Antibody Fv design against a Chromobacterium DUF7673 protein

The target is a DUF7673 domain-containing protein from Chromobacterium, and the sequence used here may be a single domain of it. The site is a patch of helices and adjoining loops that presents several arginines, a pair of aspartates and a tryptophan. All structures and binding outcomes described here are computed predictions, and none has been measured in an experiment.

Target sequence: MDNHLTKIHQISRFCATAQDKGHPALARLMTHAQRDSGQSQVVASFLLSLYNGSRFKFDLTNFRRLDLEVFTDCLSVLEMDWSPLQEVHTYFKNGGEVFEKLAEDWRIKDYSKETTR

Starting antibody Fv: VH: QVQLQQSGPRLVRPSQTLSLTCAISGDSVSNTKAAWSWIRQSPSRGLEWLGRTSYRVKWLNDYAVSVKSRITVNPDTSRNQFTLQLNSVTPEDTALYYCARGPPDDGPGPRGYFEYWGQGTLVTVSS VL: QSALTQPASVSGSPGQSITISCTGTSSDVRAYENINWYQQHPDKAPKVLLYENTKRASGVSSRFSGSKSGNTASLTISGLQAEDQADYHCSSAISIDRIVFGGGTKLTVL

A model of the two together, with the target as the first chain:
Amino acid sequence: MDNHLTKIHQISRFCATAQDKGHPALARLMTHAQRDSGQSQVVASFLLSLYNGSRFKFDLTNFRRLDLEVFTDCLSVLEMDWSPLQEVHTYFKNGGEVFEKLAEDWRIKDYSKETTR
Amino acid sequence: QVQLQQSGPRLVRPSQTLSLTCAISGDSVSNTKAAWSWIRQSPSRGLEWLGRTSYRVKWLNDYAVSVKSRITVNPDTSRNQFTLQLNSVTPEDTALYYCARGPPDDGPGPRGYFEYWGQGTLVTVSS
Amino acid sequence: QSALTQPASVSGSPGQSITISCTGTSSDVRAYENINWYQQHPDKAPKVLLYENTKRASGVSSRFSGSKSGNTASLTISGLQAEDQADYHCSSAISIDRIVFGGGTKLTVL
């Protein structure tokens, strides 16, 4: 049987594993982002960039400011979001409002509101 | 020119709350390029960083894992000071306590040092 | 859990050079990438000598120098003087909420 079917099975296994790890990691990260620590600020910025990357930017070198467990959770969510079953905010009740409040609470720069000329 | 002046009681009974104050001159507790820490020193554990408060977009609090469940560091902008509260103390909390400016969290990756220190306050936890 | 290990004591005679080591024991390389050094005289607060392994803080004599090889940072004091008798601490900021100190080294000037 050909290499094409092998790749389909590899992708399917990757996505299933990524979903299993990523869903609980996303929940832990949201809880963390609602705290008031320096790492919570980084996590909030990361989650918002997945929610809407054109509005909210994330500097990848800020991953260096995270403890390993928090960083590993970020990686698990990235794997899940590579070929997502659903948008990150849709895992939460009223998720759009939850993520918009997160942006307001942290005063994360919203690039859709910049004046361009 | 930055000076840190500590105050607070030197004797605390077990199970009570240790409270210390650090008054700042020559800088503002809300300086967005600074951070305000508490550190303690004991013969058995040496120097231990406990936590800090800093102002960026809002007040941030960062605490050492060993004390995270018991510690609060609060800024007071009106008096230009910051406080340590350590709850449920035991004799193991007996130490010389310092406040300090630093380390700032101004970039990618960990760095920084404690630039200015208070004079130290020896706190004894004993019945 | 000490991520930084120092010798408990070192000694030297006036005019000699001495070196105090600070060895990282954590698998997290951030624990020993940027080592700071503090001097502490009896009944005084620590005072920063070096930061980022080798950089001297303002007003610190050039007799104090730092180096790093692998997971070990070193503080070298040349031209040892009586007033150098003190405790010396290394420190590192591993992450936002993990800042560690070595156990400290007592320097005796004979």

Binder residues carry the label VH or VL and are numbered sequentially along each chain, not by an antibody numbering scheme. Residues without a chain label belong to the target.

In the starting design, VH V57, VH K58 and VH L60 of CDR-H2 gather against W106, and VH V57 also makes a backbone hydrogen bond to R107. VH N61 pairs backbone to backbone with D36, and the framework residue VH D62 hydrogen bonds to the backbone of G38. From CDR-H3, VH D105 forms a salt bridge with R65. VL R30 in CDR-L1 hydrogen bonds to the backbone of R64 and L66. In CDR-L3, VL S95 hydrogen bonds to D67, VL I96 rests on G38, Q39 and R65, and VL D97 hydrogen bonds to Q39 while lying near D67. Each variant is made from the best design so far and compared with it.

Variant 1 combines VH P104N and VL S95T. The proline, in CDR-H3, has no lasting contact with the target, while the serine hydrogen bonds to D67. Predicted binding is about the same, and the starting design stays. The threonine keeps the hydrogen bond and adds packing against R65 and L66, the asparagine finds no steady partner, and the salt bridge from VH D105 to R65 disappears. The gain and the loss may cancel.

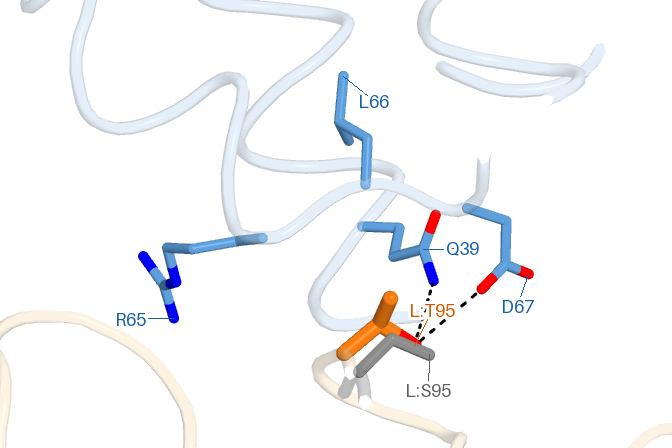
VL S95T with target Q39, R65, L66 and D67, showing the old side chain in gray, the new one in orange and target residues in blue. Dashes in these pictures mark polar contacts in a single prediction; the text goes by what most predictions agree on, which may be fewer bonds.

Variant 2 carries VH G109P in CDR-H3 and VL A31P in CDR-L1. The glycine only grazes R64 and R65, and the alanine makes no steady contact. This is a better predicted binder, and both mutations are carried forward. Neither new proline holds the target itself, but VH P108 now packs against R65, and VL I96 gains a backbone-to-backbone hydrogen bond with that arginine. Proline restricts the backbone, so one or both mutations may settle a loop into a shape that suits the site.

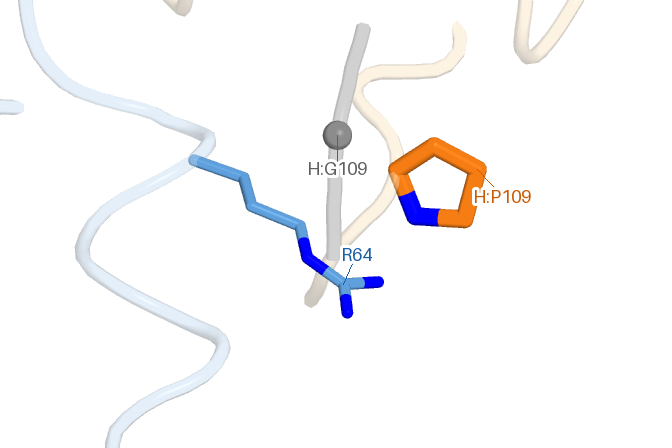
VH G109P with target R64.

In variant 3 the mutations are VH D106K in CDR-H3 and VL I94L in CDR-L3. The aspartate lightly touches R65, and the isoleucine lightly touches R64. The result is a far poorer predicted binder and is dropped. It cannot be placed on the target with confidence, so there are no new contacts to read. Turning a negative charge positive beside these arginines plausibly causes repulsion, although the leucine may also contribute.

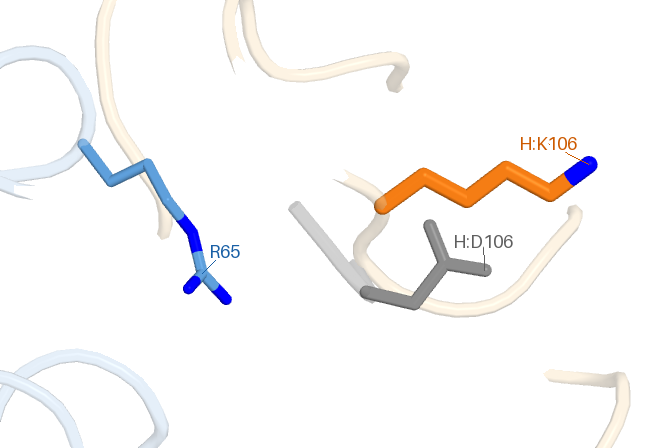
VH D106K, laid onto the earlier design's pose, with target R65.

Variant 4 pairs VL E33L with VL D97S. The glutamate, in CDR-L1, has no steady contact, while the aspartate packs against and hydrogen bonds to Q39, close to the like charge of D67. The pair gives a far better predicted binder, which becomes the best design so far. The serine keeps the bond to Q39 without the charge, and the leucine has no lasting contact. VL Y32 gains a hydrogen bond to R64, and VH K68 comes near the like-charged R35. Relief of repulsion from D67 is a likely reason, but the leucine may also help by repositioning the neighboring tyrosine.

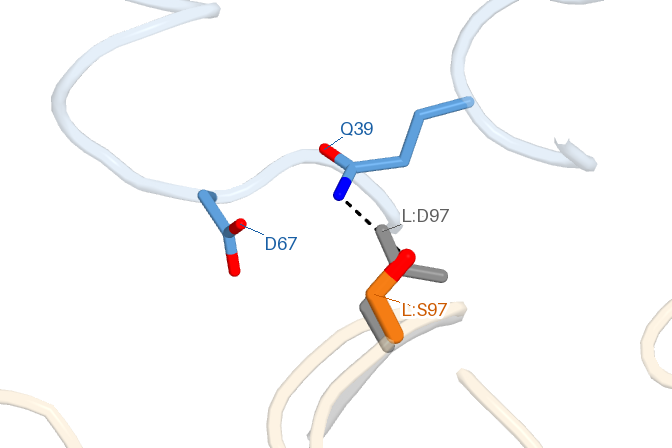
VL D97S with target Q39 and D67.

Variant 5 makes VH D106K together with VL P31A, which restores the original alanine. The aspartate brushes R65, and the proline has no steady contact. It is a much poorer predicted binder and is not kept. Neither new residue engages the target. VH D105 loses a backbone hydrogen bond to R65, VL Y32 loses its bond to R64 and VH N61 stops packing against D36, while VL R30 gains a bond to the backbone of L66. A lysine near R65 is again a suspect, though removing the proline could also loosen CDR-L1.

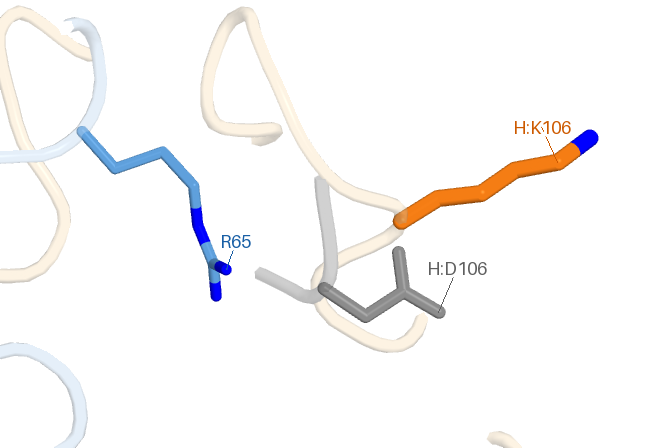
VH D106K with target R65.

Variant 6 introduces two phenylalanines, VH V57F and VH P110F. At this stage the valine lies against R107, and the proline, in CDR-H3, against R64 and R65. A far poorer predicted binder results, and both are discarded. VH F57 reaches W106 as well as R107, VH F110 still covers R64 and R65, and VH G107 gains a backbone hydrogen bond to R65. However, VL R30 and VL Y32 lose their hydrogen bonds to R64, and VL S95 no longer packs against L66. The added bulk may push VL out of position.

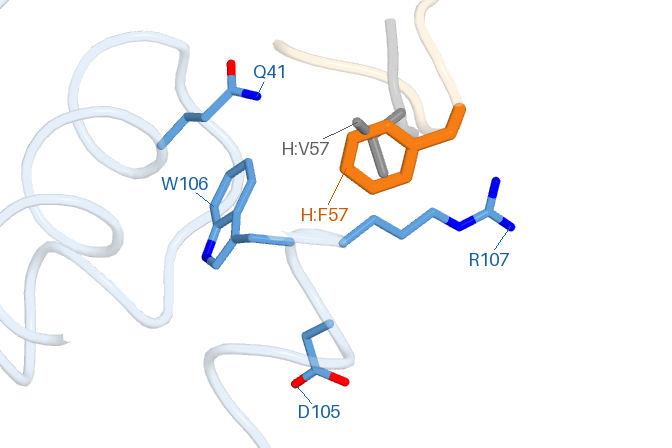
VH V57F with target Q41, D105, W106 and R107.

Variant 7 consists of VH G107E in CDR-H3 and VL R98H in CDR-L3. The glycine is in marginal contact with R65, and the arginine packs against D67. As a predicted binder it is about level with the best design so far, which stays in place. The glutamate only skims R65, the histidine hardly reaches D67, and VL R30 loses its bond to the backbone of R64. The new acid forms no salt bridge, which may be why the variant gains nothing, and close packing by VL R98 seems dispensable here.

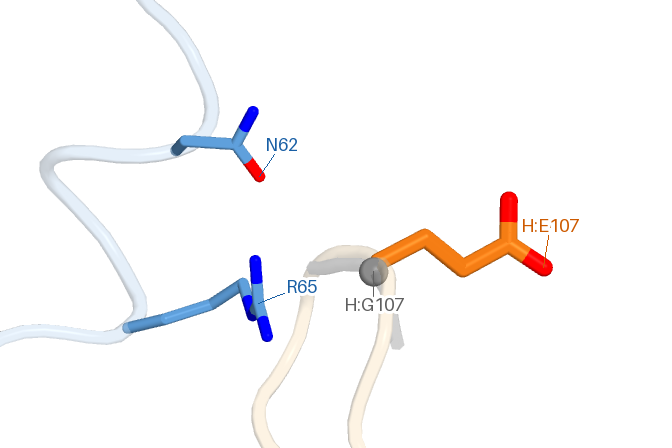
VH G107E with target N62 and R65.

Variant 8 has VH D106L and VL R98N, replacing the aspartate at the edge of R65 and the arginine that lies against D67. It is a poorer predicted binder and is set aside. The leucine makes only faint contact with R65, as does the asparagine with D67. VL Y32 loses its hydrogen bond to R64, while VH D62 picks up packing against S37. Since a weaker contact with D67 is tolerated in variant 7, losing the negative charge near R65 is the likelier cause, though the mutations are not separated.

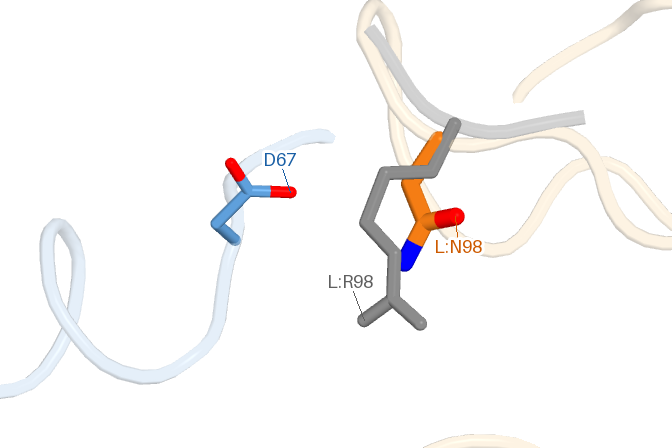
VL R98N with target D67.

Variant 9 changes CDR-H2 with VH W59Y and VH N61D. The tryptophan just reaches D36, while the asparagine packs against D36 and hydrogen bonds to it in addition to their backbone pairing. These mutations make a poorer predicted binder and are not retained. The tyrosine's contact is as slight as the tryptophan's, and VH D61 keeps only the backbone pairing. VH K58 now packs against D36 and forms a salt bridge with it, but this apparently does not make up for placing one acid beside another.

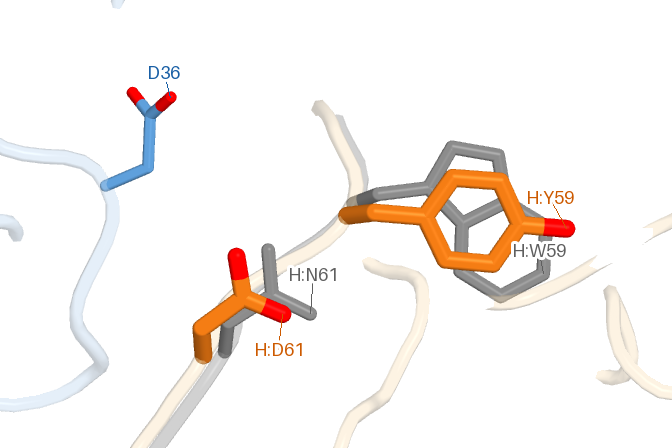
VH N61D and VH W59Y with target D36.

In variant 10, VH L60K and VH N61K replace the leucine that rests on W106 and the asparagine that holds D36. The variant is a poorer predicted binder, so the best design so far stands. VH K60 still packs against W106 and adds a hydrogen bond to Q41, while VH K61 retains only the backbone pairing with D36. Neither charge at this position reproduces the asparagine's contacts, which suggests that its size and hydrogen bonding matter more than charge. The lysine on W106 may carry a cost too.

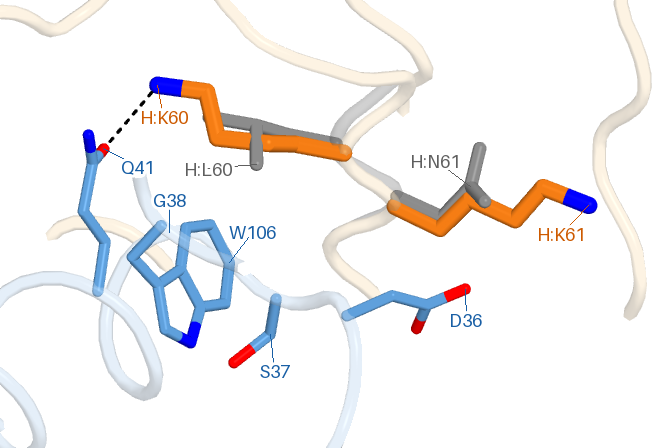
VH L60K and VH N61K with target D36, S37, G38, Q41 and W106.

Variant 11 brings together VH K58E and VL R98Y. The lysine lies along W106, and the arginine against D67. This one is a far poorer predicted binder and is dropped. No reliable placement on the target emerges, so contacts cannot explain the result. Both mutations remove a positive charge near target acids, and the glutamate could be repelled by target D36 or D105, but that is conjecture.

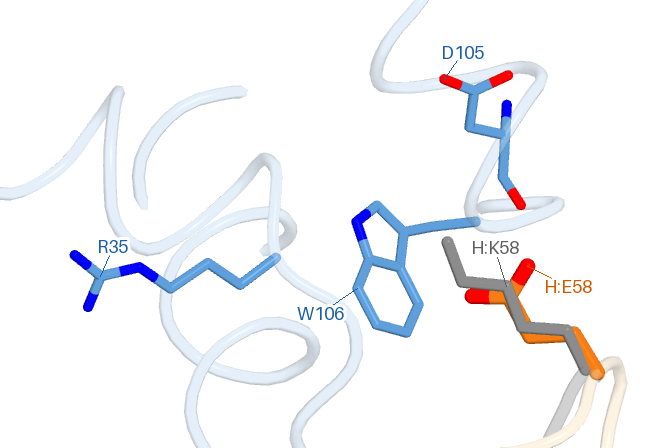
VH K58E, laid onto the earlier design's pose, with target R35, D105 and W106.

Variant 12 applies VH L60V and VL Y32Q. The leucine packs against W106, and the tyrosine both packs against R64 and hydrogen bonds to it. Together they yield a much poorer predicted binder, and neither is kept. The shorter valine touches S37 instead of W106, and the glutamine has no steady contact. VH N61 also loses its packing on D36, and VH R56 comes near the like-charged R65. Loosening the hold on W106 and R64 at once probably accounts for the decline, in unknown shares.

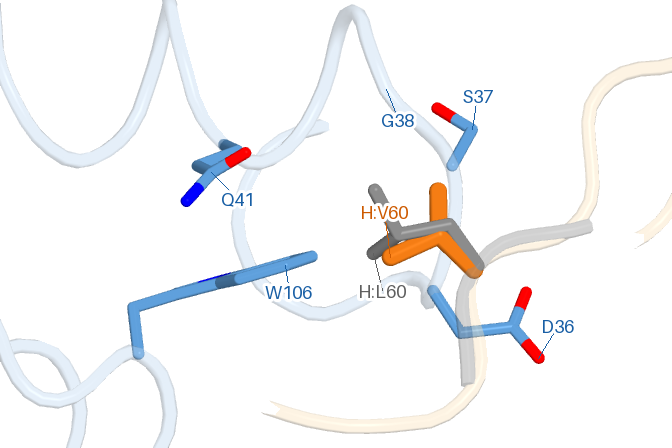
VH L60V with target D36, S37, G38, Q41 and W106.

Variant 13 combines VH D106P with the reversion VL S97D. The aspartate being replaced grazes R65, and the serine hydrogen bonds to Q39. The outcome is a far poorer predicted binder, which is discarded. The proline packs against R65, but neighboring VH D105 loses both its salt bridge and its backbone hydrogen bond to that arginine. VL D97 bonds to and packs against Q39 but again sits near D67, while VH K68 moves away from R35. Renewed repulsion from D67 and a disturbed CDR-H3 could both contribute.

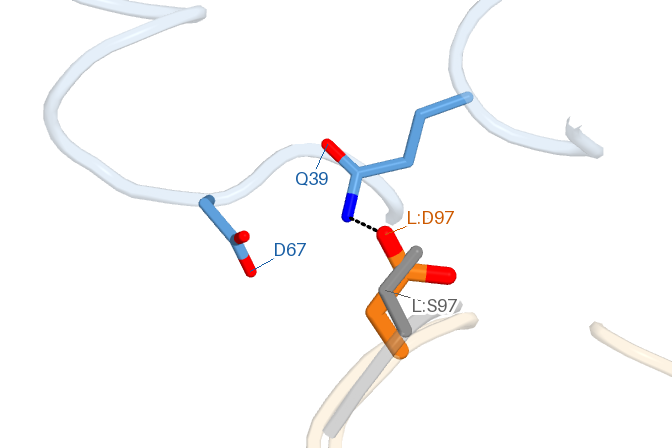
VL S97D with target Q39 and D67.

Variant 14 replaces two arginines, through VH R56Q in CDR-H2 and VH R111E in CDR-H3. Neither arginine has a steady contact with the target. The variant is a better predicted binder, and both mutations are kept. The glutamine only brushes Q41 and the glutamate has no lasting partner, so direct contacts do not explain the gain. A less positive binder may sit more comfortably against this arginine-rich site.

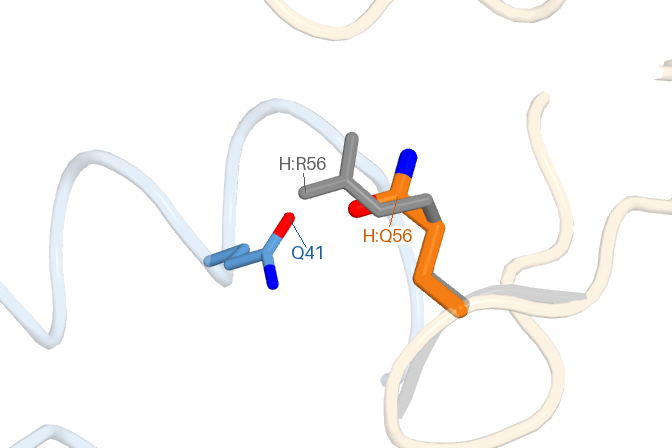
VH R56Q with target Q41.

Variant 14 is the best design overall, a far better predicted binder than the start, with a confidently modelled interface. It carries VH R56Q, VH G109P, VH R111E, VL A31P, VL E33L and VL D97S.

Final design: VH: QVQLQQSGPRLVRPSQTLSLTCAISGDSVSNTKAAWSWIRQSPSRGLEWLGRTSYQVKWLNDYAVSVKSRITVNPDTSRNQFTLQLNSVTPEDTALYYCARGPPDDGPPPEGYFEYWGQGTLVTVSS VL: QSALTQPASVSGSPGQSITISCTGTSSDVRPYLNINWYQQHPDKAPKVLLYENTKRASGVSSRFSGSKSGNTASLTISGLQAEDQADYHCSSAISISRIVFGGGTKLTVL

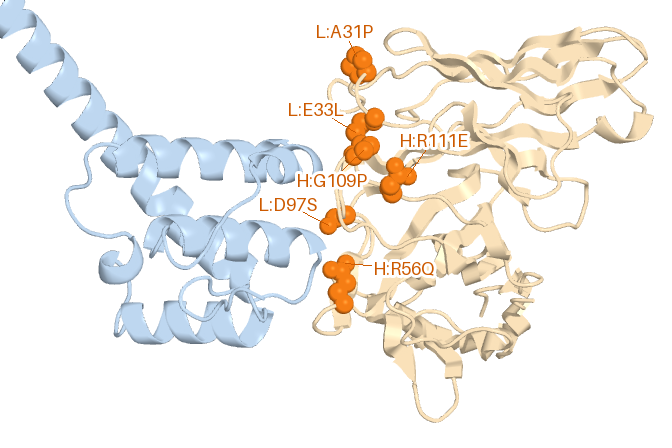
The whole final complex, with the target in pale blue, the binder in pale orange and side chains that differ from the start as orange spheres.

The predictions favor a binder that surrounds target R64 and R65, with an acid at VH D105 for the salt bridge, compact prolines at VH P108 and VH P110, an aromatic hydrogen bonder at VL Y32 and a hydrophobic side chain at VL I96. Near Q39 and D67 they favor small, neutral hydroxyl residues, as at VL S95 and VL S97. In CDR-H2 they favor VH N61 against D36, the aliphatic reach of VH K58 and VH L60 on W106, and the modest size of VH V57 beside R107. Prolines next to the contact residues and less positive charge around the interface also appear helpful. Because the mutations come in pairs, the cautions are inferences: avoid an acid at VL position 97 or VH position 58, either charge at VH position 61, bulky rings at VH positions 57 and 110, and loss of the aspartate at VH position 106.